Interviewer: The target is calpastatin from Hymenobacter lapidarius: MGTTNNMQRFVDAQASSYQTALSEIKNGKKRSHWMWYIFPQIQGLGLSETARFYALADVREAAAYLAHPVLGSRLLEISRALLRLESADARHILGSPDDLKLKSSMTLFALVGTDPVFQQVLNKFYQGSPDDKTLRIVAAQ

The starting nanobody is: QVQLVESGGGLVQAGGSLRLSCAASGSISAAYLLGWYRQAPGKQRELVAAIMHSGSKYYADSVKGRFTLSRDNAKNTVYLQMNSLKPEDTAVYYCNVTNEDTYWGQGTQVTVSS

A model of the two together, with the target as the first chain:
């Protein structure tokens, strides 16, 4: 099945970077480059080769990412770390345009997941407003 | 497979109200996304309002404060309450239900006269 080998790209990228990403989020400021594979987005938003490589093809792949025992657990953990910050300023924490990538990623996982954390991130940083570009892509699939 | 039937469209004077309904042939309680789109003559179809299963709602800037989306899971029905209607709201309105598959209704015409 195609979903298992697609997940390996995230496992590989995160093997050396996840703990750094988590530490930076806990300290309230992203300082290195990891956005594409820590907070994945639906395919169709980014045009770069890197954005396309780490894009999730559809809602089924997003669900598979969340069900993955390592990747899903990490996504929950780092999303909860965002909620623990005093700041609600995604632009300050992540910079531009990574603040918009967070919005799109949390919209996607709030659609396919049952854990409330993803909607809670949207509530905290985006006044509960989902990413309309993500909604349009999902509705078109 | 879900079938969607829109109703409640019609002709209304500017400043008036309409309530659109979208009746689904099956359960909508597990859908990822429920939404309303519209397409005016010569324009692209645009997302007007949507609700995620989490309860999060989206409204286009052009309708925010005037339109309200709601759902009734027991009746498998999605609603769009449209208040303070403007001629610019004239369009065919389509209901959309998304889960692993995507379903569209046939559309209902809304015409707002000045």
């Amino acid at each position: 099945m195609g979903t298992t080998n697609n997940m390996q790209r995230f496992v590989d990228a995160q093997a050396s970077s996840y703990q750094t990403a988590l530490s930076e989020i806990k300290n309230g400021k992203k300082r290195s480059h990891w956005m594409w594979y820590i907070f994945p987005q639906i395919q169709g938003l980014g045009l770069s080769e890197t954005a396309r490589f780490y894009a999730l093809a559809d809602v089924r792949e997003a669900a598979a990412y969340l069900a993955h025992p390592v990747l899903g657990s990490r996504l929950l953990e780092i999303s909860r770390a965002l909620l623990r910050l005093e700041s609600a300023d995604a632009r300050h924490i992540l910079g531009s345009p990574d603040d918009l990538k967070l919005k799109s990623s949390m919209t996607l996982f709030a659609l396919v997941g049952t854990d409330p954390v993803f909607q809670q991130v949207l509530n905290k940083f985006y006044q509960g407003s989902p990413d309309d570009k993500t909604l349009r892509i999902v509705a078109a699939q | 497979q879900v079938q969607l039937v829109e109703s409640g469209g019609g002709l209304v004077q500017a400043g008036g109200s309409l309530r659109l309904s979208c009746a689904a042939s099956g359960s909508i309680s597990a859908a990822y996304l429920l939404g309303w789109y519209r397409q005016a003559p010569g324009k692209q179809r645009e997302l007007v309002a949507a609700i995620m299963h989490s309860g999060s709602k989206y409204y286009a800037d052009s309708v925010k404060g005037r339109f309200t989306l709601s759902r009734d899971n027991a009746k498998n029905t999605v609603y769009l309450q449209m208040n303070s209607l403007k001629p610019e709201d004239t369009a065919v309105y389509y209901c959309n239900v998304t889960n692993e598959d995507t379903y569209w209704g046939q559309g209902t015409q809304v015409t707002v006269s000045s």

Where does it sit?

Designer: On a largely helical surface. With each chain numbered sequentially, not by an antibody scheme, the binder's Tyr32, Leu33 and Met52 gather around the target's Leu111, while CDR3 reaches the target's Arg60, Val138 and Ala139. Every structure is modelled, and every verdict on binding is a prediction from those models, not a measurement. Each design is made from, and compared with, the best so far, called the reference.

Interviewer: What do the binder mutations Asn99→Ser and Thr102→Ile do?

Designer: The modelled interaction gets much weaker. In CDR3, Asn99 only grazes the target's Val59, and Thr102 rests on its Ala139. The mutant cannot be placed reliably, so contacts don't reveal which mutation is responsible.

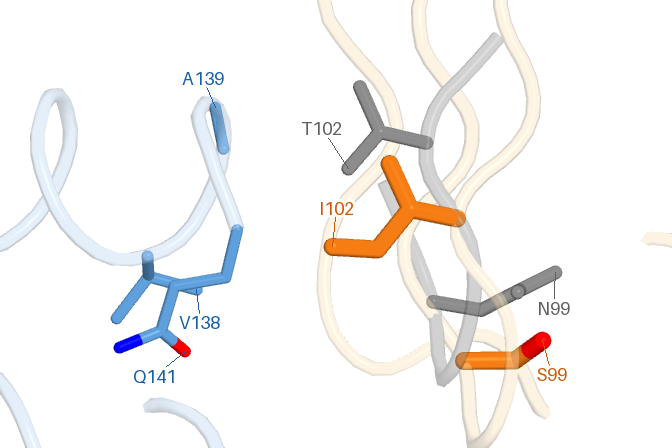
Asn99→Ser and Thr102→Ile, with old side chains gray, new ones orange, and target residues Val138, Ala139 and Gln141 blue. The close-ups each come from a single predicted structure, whose polar contacts are dashed; the text follows the consensus of the predictions, so the two can differ.

Interviewer: And Thr98→Val with Glu100→Tyr?

Designer: They are expected to help, and both enter the reference. Val98 keeps threonine's contact with the target's Val138 and adds Ala139, which the binder's Trp104 now also touches. Tyr100 lies against the target's Arg60, as glutamate does. Better nonpolar packing may explain the gain, but neither mutation can be credited alone.

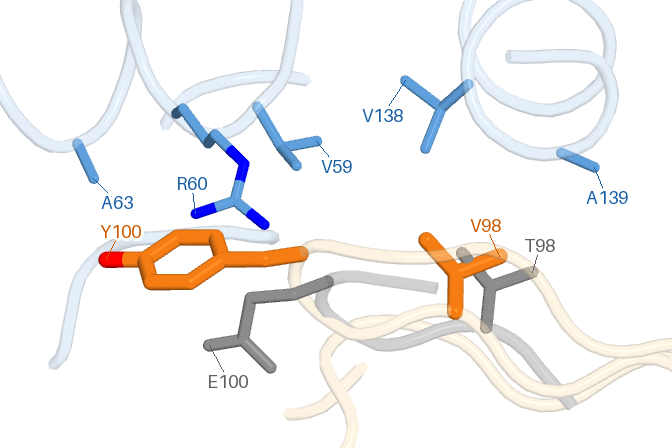
Thr98→Val and Glu100→Tyr with target residues Val59, Arg60, Val138 and Ala139.

Interviewer: What about Tyr100→Lys and Thr102→His?

Designer: The modelled interaction weakens. Lys100 trades packing against the target's Arg60 for a backbone hydrogen bond, and position 102 shifts from the target's Ala139 to Gln141. Losing the ring and putting a positive charge near arginine could both contribute.

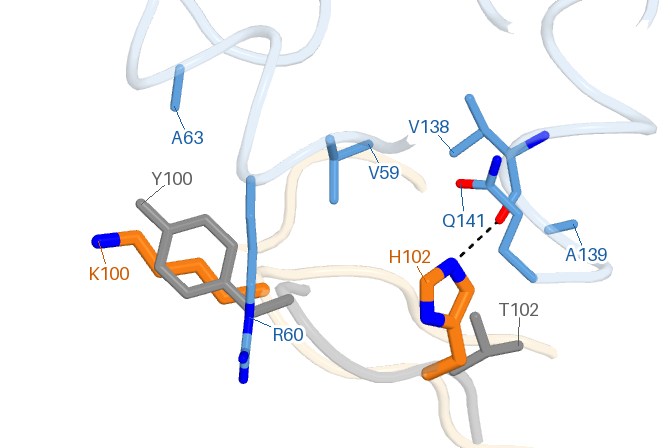
Tyr100→Lys and Thr102→His with target residues Arg60, Ala139 and Gln141.

Interviewer: How does Leu33→Ala fare in CDR1?

Designer: It is expected to hurt badly. Leu33 spans the target's Leu111 and Leu135, and with alanine no dependable pose emerges. A methyl group is probably too short to fill that hydrophobic space.

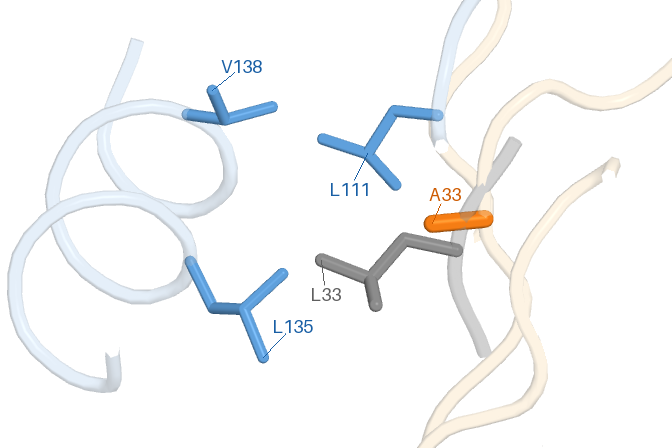
Leu33→Ala with target residues Leu111, Leu135 and Val138.

Interviewer: And Tyr58→Leu in CDR2?

Designer: That gives a weaker modelled interaction. Both side chains touch the target's Pro130, Asp132 and Leu135, so the contacts don't explain it. Perhaps a flat ring suits this partly polar patch better.

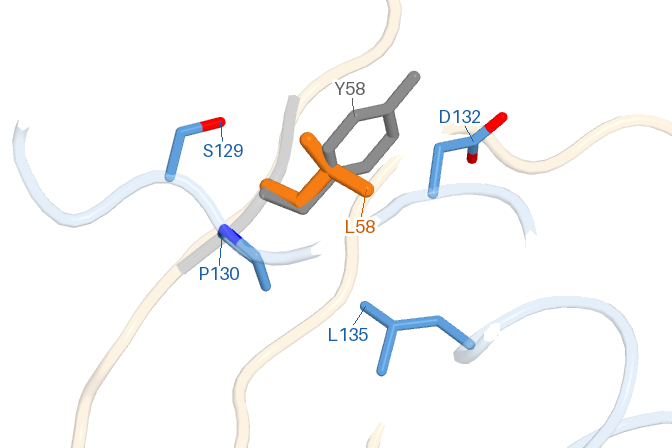
Tyr58→Leu with target residues Pro130, Asp132 and Leu135.

Interviewer: What happens with Met52→Leu and Thr102→Asn?

Designer: The modelled interaction becomes far weaker, with no trustworthy placement. Met52, in CDR2, nestles among the target's Thr107, Ala110, Leu111, Pro130 and Leu135. Branched leucine may fit less well than flexible methionine, though the mutation beside the target's Ala139 could also matter.

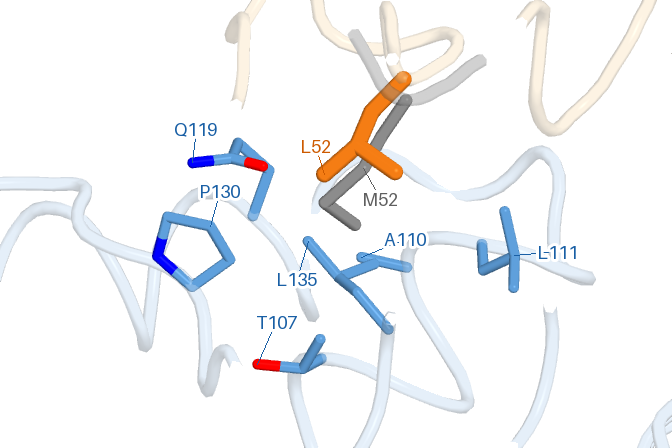
Met52→Leu with target residues Thr107, Ala110, Leu111, Pro130 and Leu135.

Interviewer: What about Val98→Met alone?

Designer: It is expected to hurt greatly. Valine sits against the target's Val138 and Ala139, while the methionine design has no convincing pose. I infer that there is little room for a longer side chain.

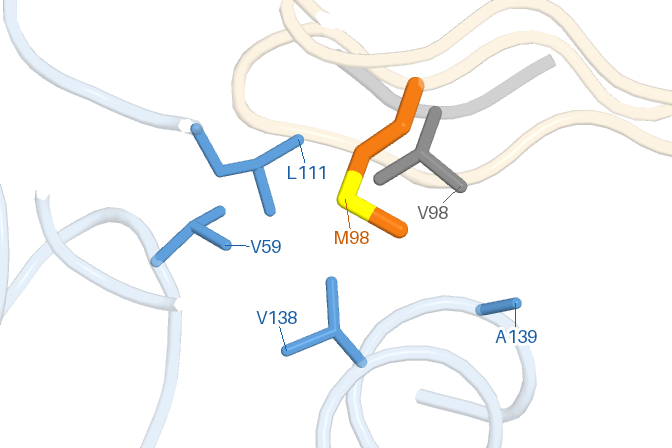
Val98→Met with target residues Val59, Leu111, Val138 and Ala139.

Interviewer: And Ser56→Asn?

Designer: The modelled interaction is about the same, so serine stays. Asparagine keeps this CDR2 position's hydrogen bond to the target's Gly128 backbone, and also touches and hydrogen-bonds to Gln119. An added polar contact may only repay the cost of displacing water.

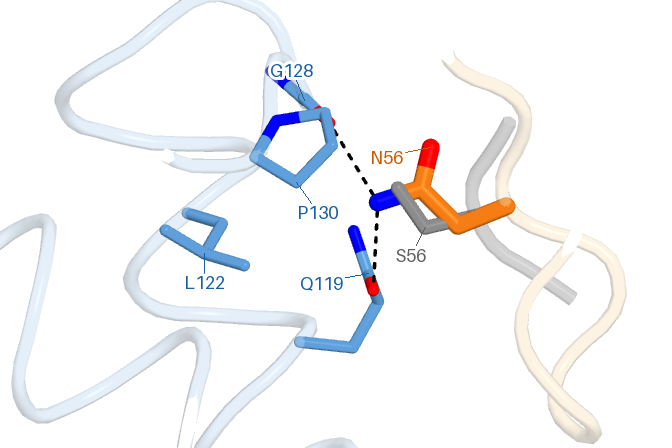
Ser56→Asn with target residues Gln119 and Gly128.

Interviewer: How about Ser56→Thr with Thr102→Pro?

Designer: Little change is predicted, and the reference stands. Thr56 hydrogen-bonds to the target's Gln119 instead of Gly128 and touches Pro130, while Pro102 meets the target's Gln141 instead of Ala139. The binder's Met52 and Ser54 lose packing against Thr107 and Gln119, respectively, so gains and losses may cancel.

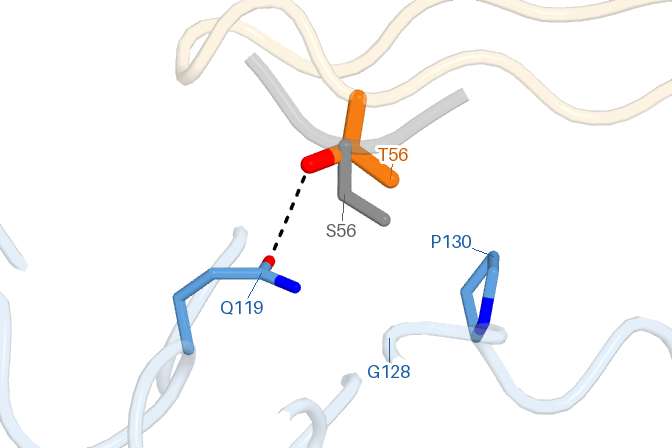
Ser56→Thr with target residues Gln119, Gly128 and Pro130.

Interviewer: What do Ala50→Val and Val98→Tyr do?

Designer: They make the modelled interaction much weaker, leaving the pose uncertain. Ala50, in CDR2, just brushes the target's Leu135. Tyrosine crowding the target's Val138 and Ala139 would fit the methionine result at 98, but Val50 may contribute.

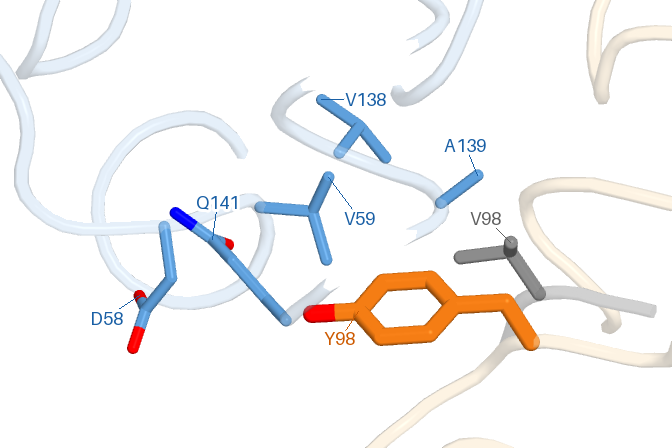
Val98→Tyr with target residues Val59, Val138 and Ala139.

Interviewer: And Tyr32→Ser with Asn99→Tyr?

Designer: This pair is expected to hurt severely, and no reliable complex results. Serine probably cannot cover the target's Val59, Leu111 and Val112 as Tyr32 does from CDR1. Added bulk at 99, near that same Val59, is another possible cause.

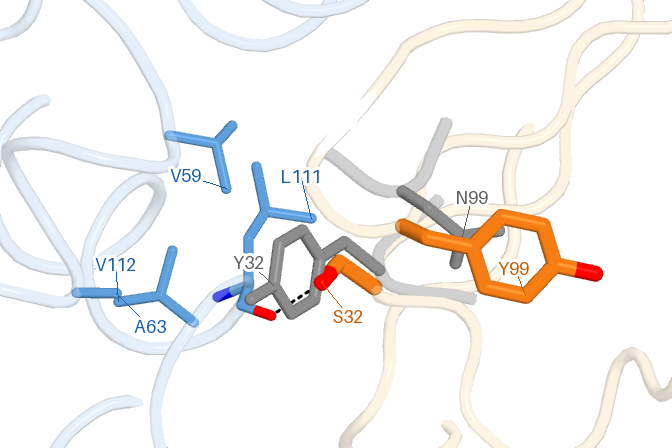
Tyr32→Ser and Asn99→Tyr with target residues Val59, Leu111 and Val112.

Interviewer: What about Thr102→Ser?

Designer: The modelled interaction gets stronger, making this the reference. Where threonine leans on the target's Ala139, serine hydrogen-bonds to its backbone. Dropping the methyl group plausibly lets the hydroxyl find a better angle.

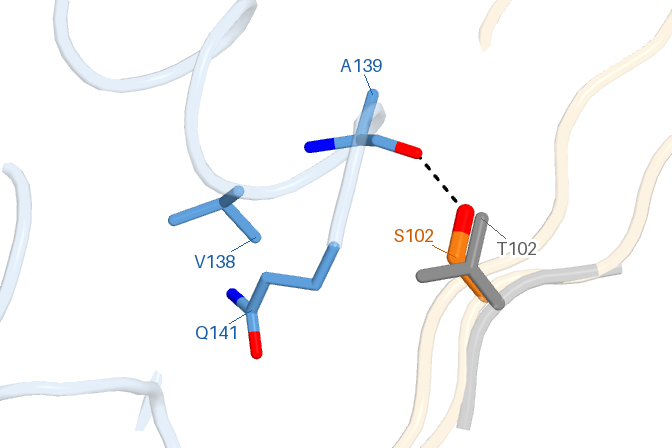
Thr102→Ser with target residues Val138, Ala139 and Gln141.

Interviewer: And Tyr58→Arg with Ser102→Gly?

Designer: A far weaker modelled interaction follows, without a credible pose. Glycine removes the hydroxyl available to the target's Ala139, and arginine replaces a ring lying on its Asp132 and Leu135. Either could be costly, despite arginine's potential attraction to aspartate.

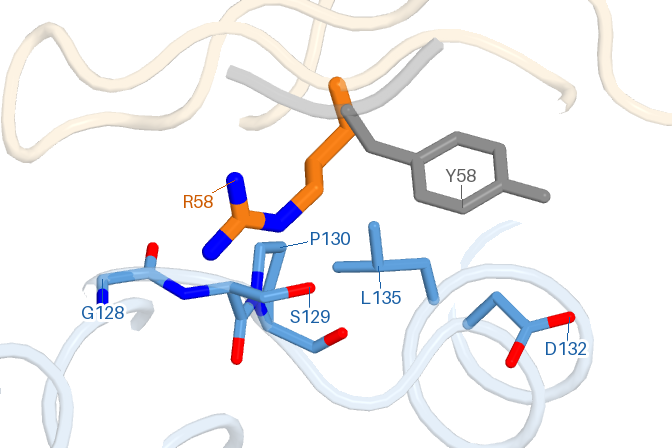
Tyr58→Arg laid onto the earlier design's pose, with target residues Pro130, Asp132 and Leu135.

Interviewer: Suppose Tyr58→Arg comes with His53→Trp instead?

Designer: That is also expected to hurt greatly, with the placement again unresolved. His53, in CDR2, hydrogen-bonds to the target backbone at Ala110, Leu111 and Gly113, where tryptophan may not fit. Arg58 is common to both designs, which makes it suspect without isolating it.

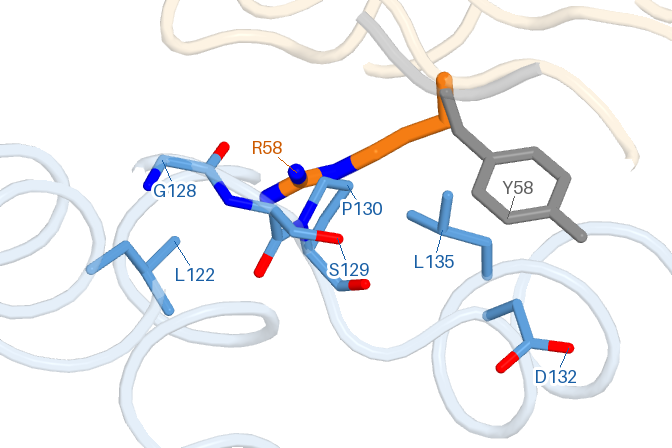
Tyr58→Arg overlaid on the earlier design's pose, with target residues Leu122, Pro130, Asp132 and Leu135.

Interviewer: How does Tyr32→Leu fare?

Designer: It is expected to help and is carried forward. Leucine keeps the target's Val59 and Leu111 but gives up Val112. The binder's Tyr100 now reaches Val59 too, while its Tyr58 loses the target's Leu135. A smaller hydrophobic residue may let CDR3 settle closer.

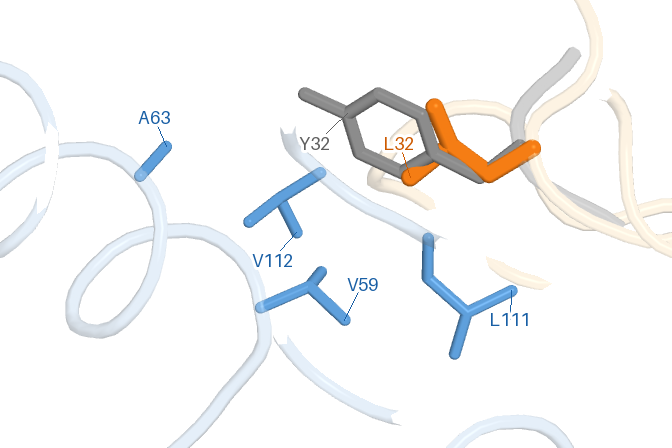
Tyr32→Leu with target residues Val59, Leu111 and Val112.

Interviewer: What about Ser56→Val and Tyr58→Pro?

Designer: Together they weaken the modelled interaction. Val56 touches the target's Gln119 but loses the Gly128 hydrogen bond, and Pro58 keeps the target's Pro130 but not Asp132. The binder's Asn96 gains Ala139, but its Leu47 loses Leu135 and Arg136, and its Met52 loses Thr107, suggesting a wider loosening.

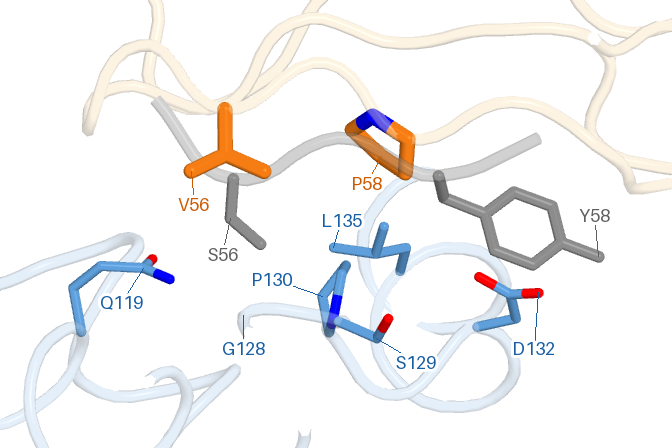
Ser56→Val and Tyr58→Pro with target residues Gln119, Gly128, Pro130 and Asp132.

Interviewer: And Met52→Phe?

Designer: The modelled interaction gets much weaker. Phenylalanine keeps methionine's target partners except Thr107. Elsewhere on the binder, Leu33 parts from the target's Leu135, Leu47 from Arg136, and His53 loses its bond to Ala110. The rigid ring may wedge the surfaces apart.

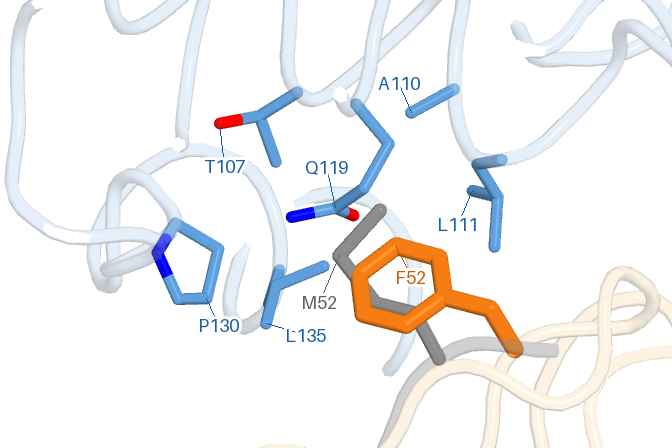
Met52→Phe with target residues Thr107, Ala110, Leu111, Pro130 and Leu135.

Interviewer: What does His53→Ser do?

Designer: It leaves the modelled interaction essentially unchanged, so histidine stays. Serine still bonds to the target backbone at Ala110 and Leu111, but loses the Gly113 bond and the Leu111 packing. New contacts from the binder's Leu32, Leu33 and Tyr58 to the target's Val112, Val138 and Leu135, respectively, may compensate.

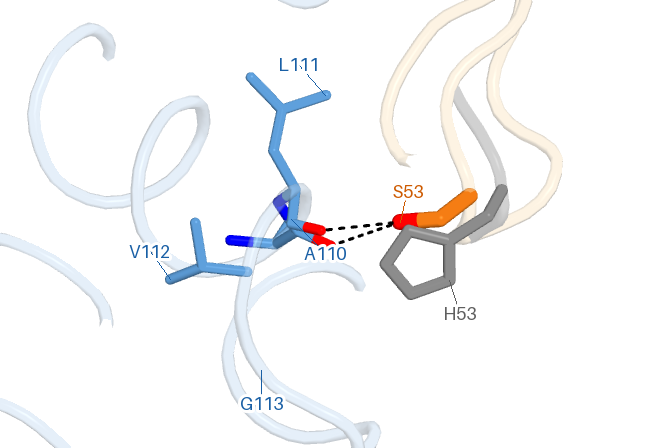
His53→Ser with target residues Ala110, Leu111, Val112 and Gly113.

Interviewer: Which design is best overall?

Designer: The one carrying Tyr32→Leu, Thr98→Val, Glu100→Tyr and Thr102→Ser: QVQLVESGGGLVQAGGSLRLSCAASGSISAALLLGWYRQAPGKQRELVAAIMHSGSKYYADSVKGRFTLSRDNAKNTVYLQMNSLKPEDTAVYYCNVVNYDSYWGQGTQVTVSS

Its modelled interaction is much stronger than the starting design's, and the interface is predicted with confidence. Tyr100 lies across the target's Val59, Arg60 and Ala63, and the binder's Asp101 forms a salt bridge with that arginine. Ser102 and Trp104 both hydrogen-bond to the target's Ala139 backbone.

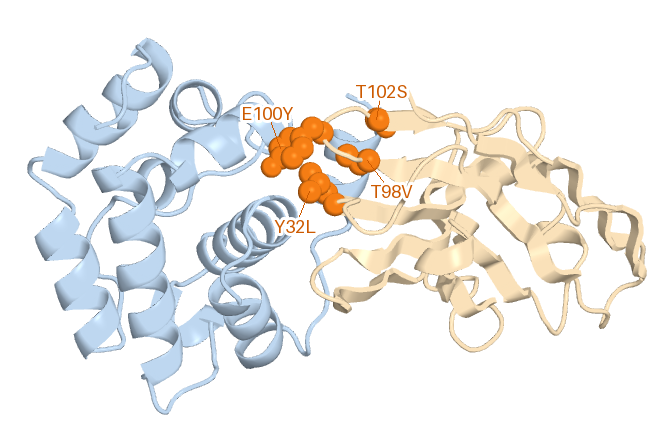
The final complex, with the target pale blue, the binder pale orange, and side chains that differ from the start as orange spheres.

Interviewer: So what does this target want from a binder?

Designer: The predictions favor closely fitted hydrophobic side chains over the target's Val59, Leu111 and Leu135: leucine at binder positions 32 and 33, and flexible methionine at 52. They prefer tyrosine at 58 and, as a pair, compact valine at 98 with aromatic tyrosine at 100. Around these, they favor hydrogen bonds to the target backbone, from serine at 102, histidine or serine at 53, and a small polar residue at the more tolerant 56.

They argue against shortening 33, putting a ring at 52, enlarging 98 or replacing the ring at 58. Serine at 32 and positive charges at 58 or 100 also look unfavorable, though that evidence comes only from paired mutations.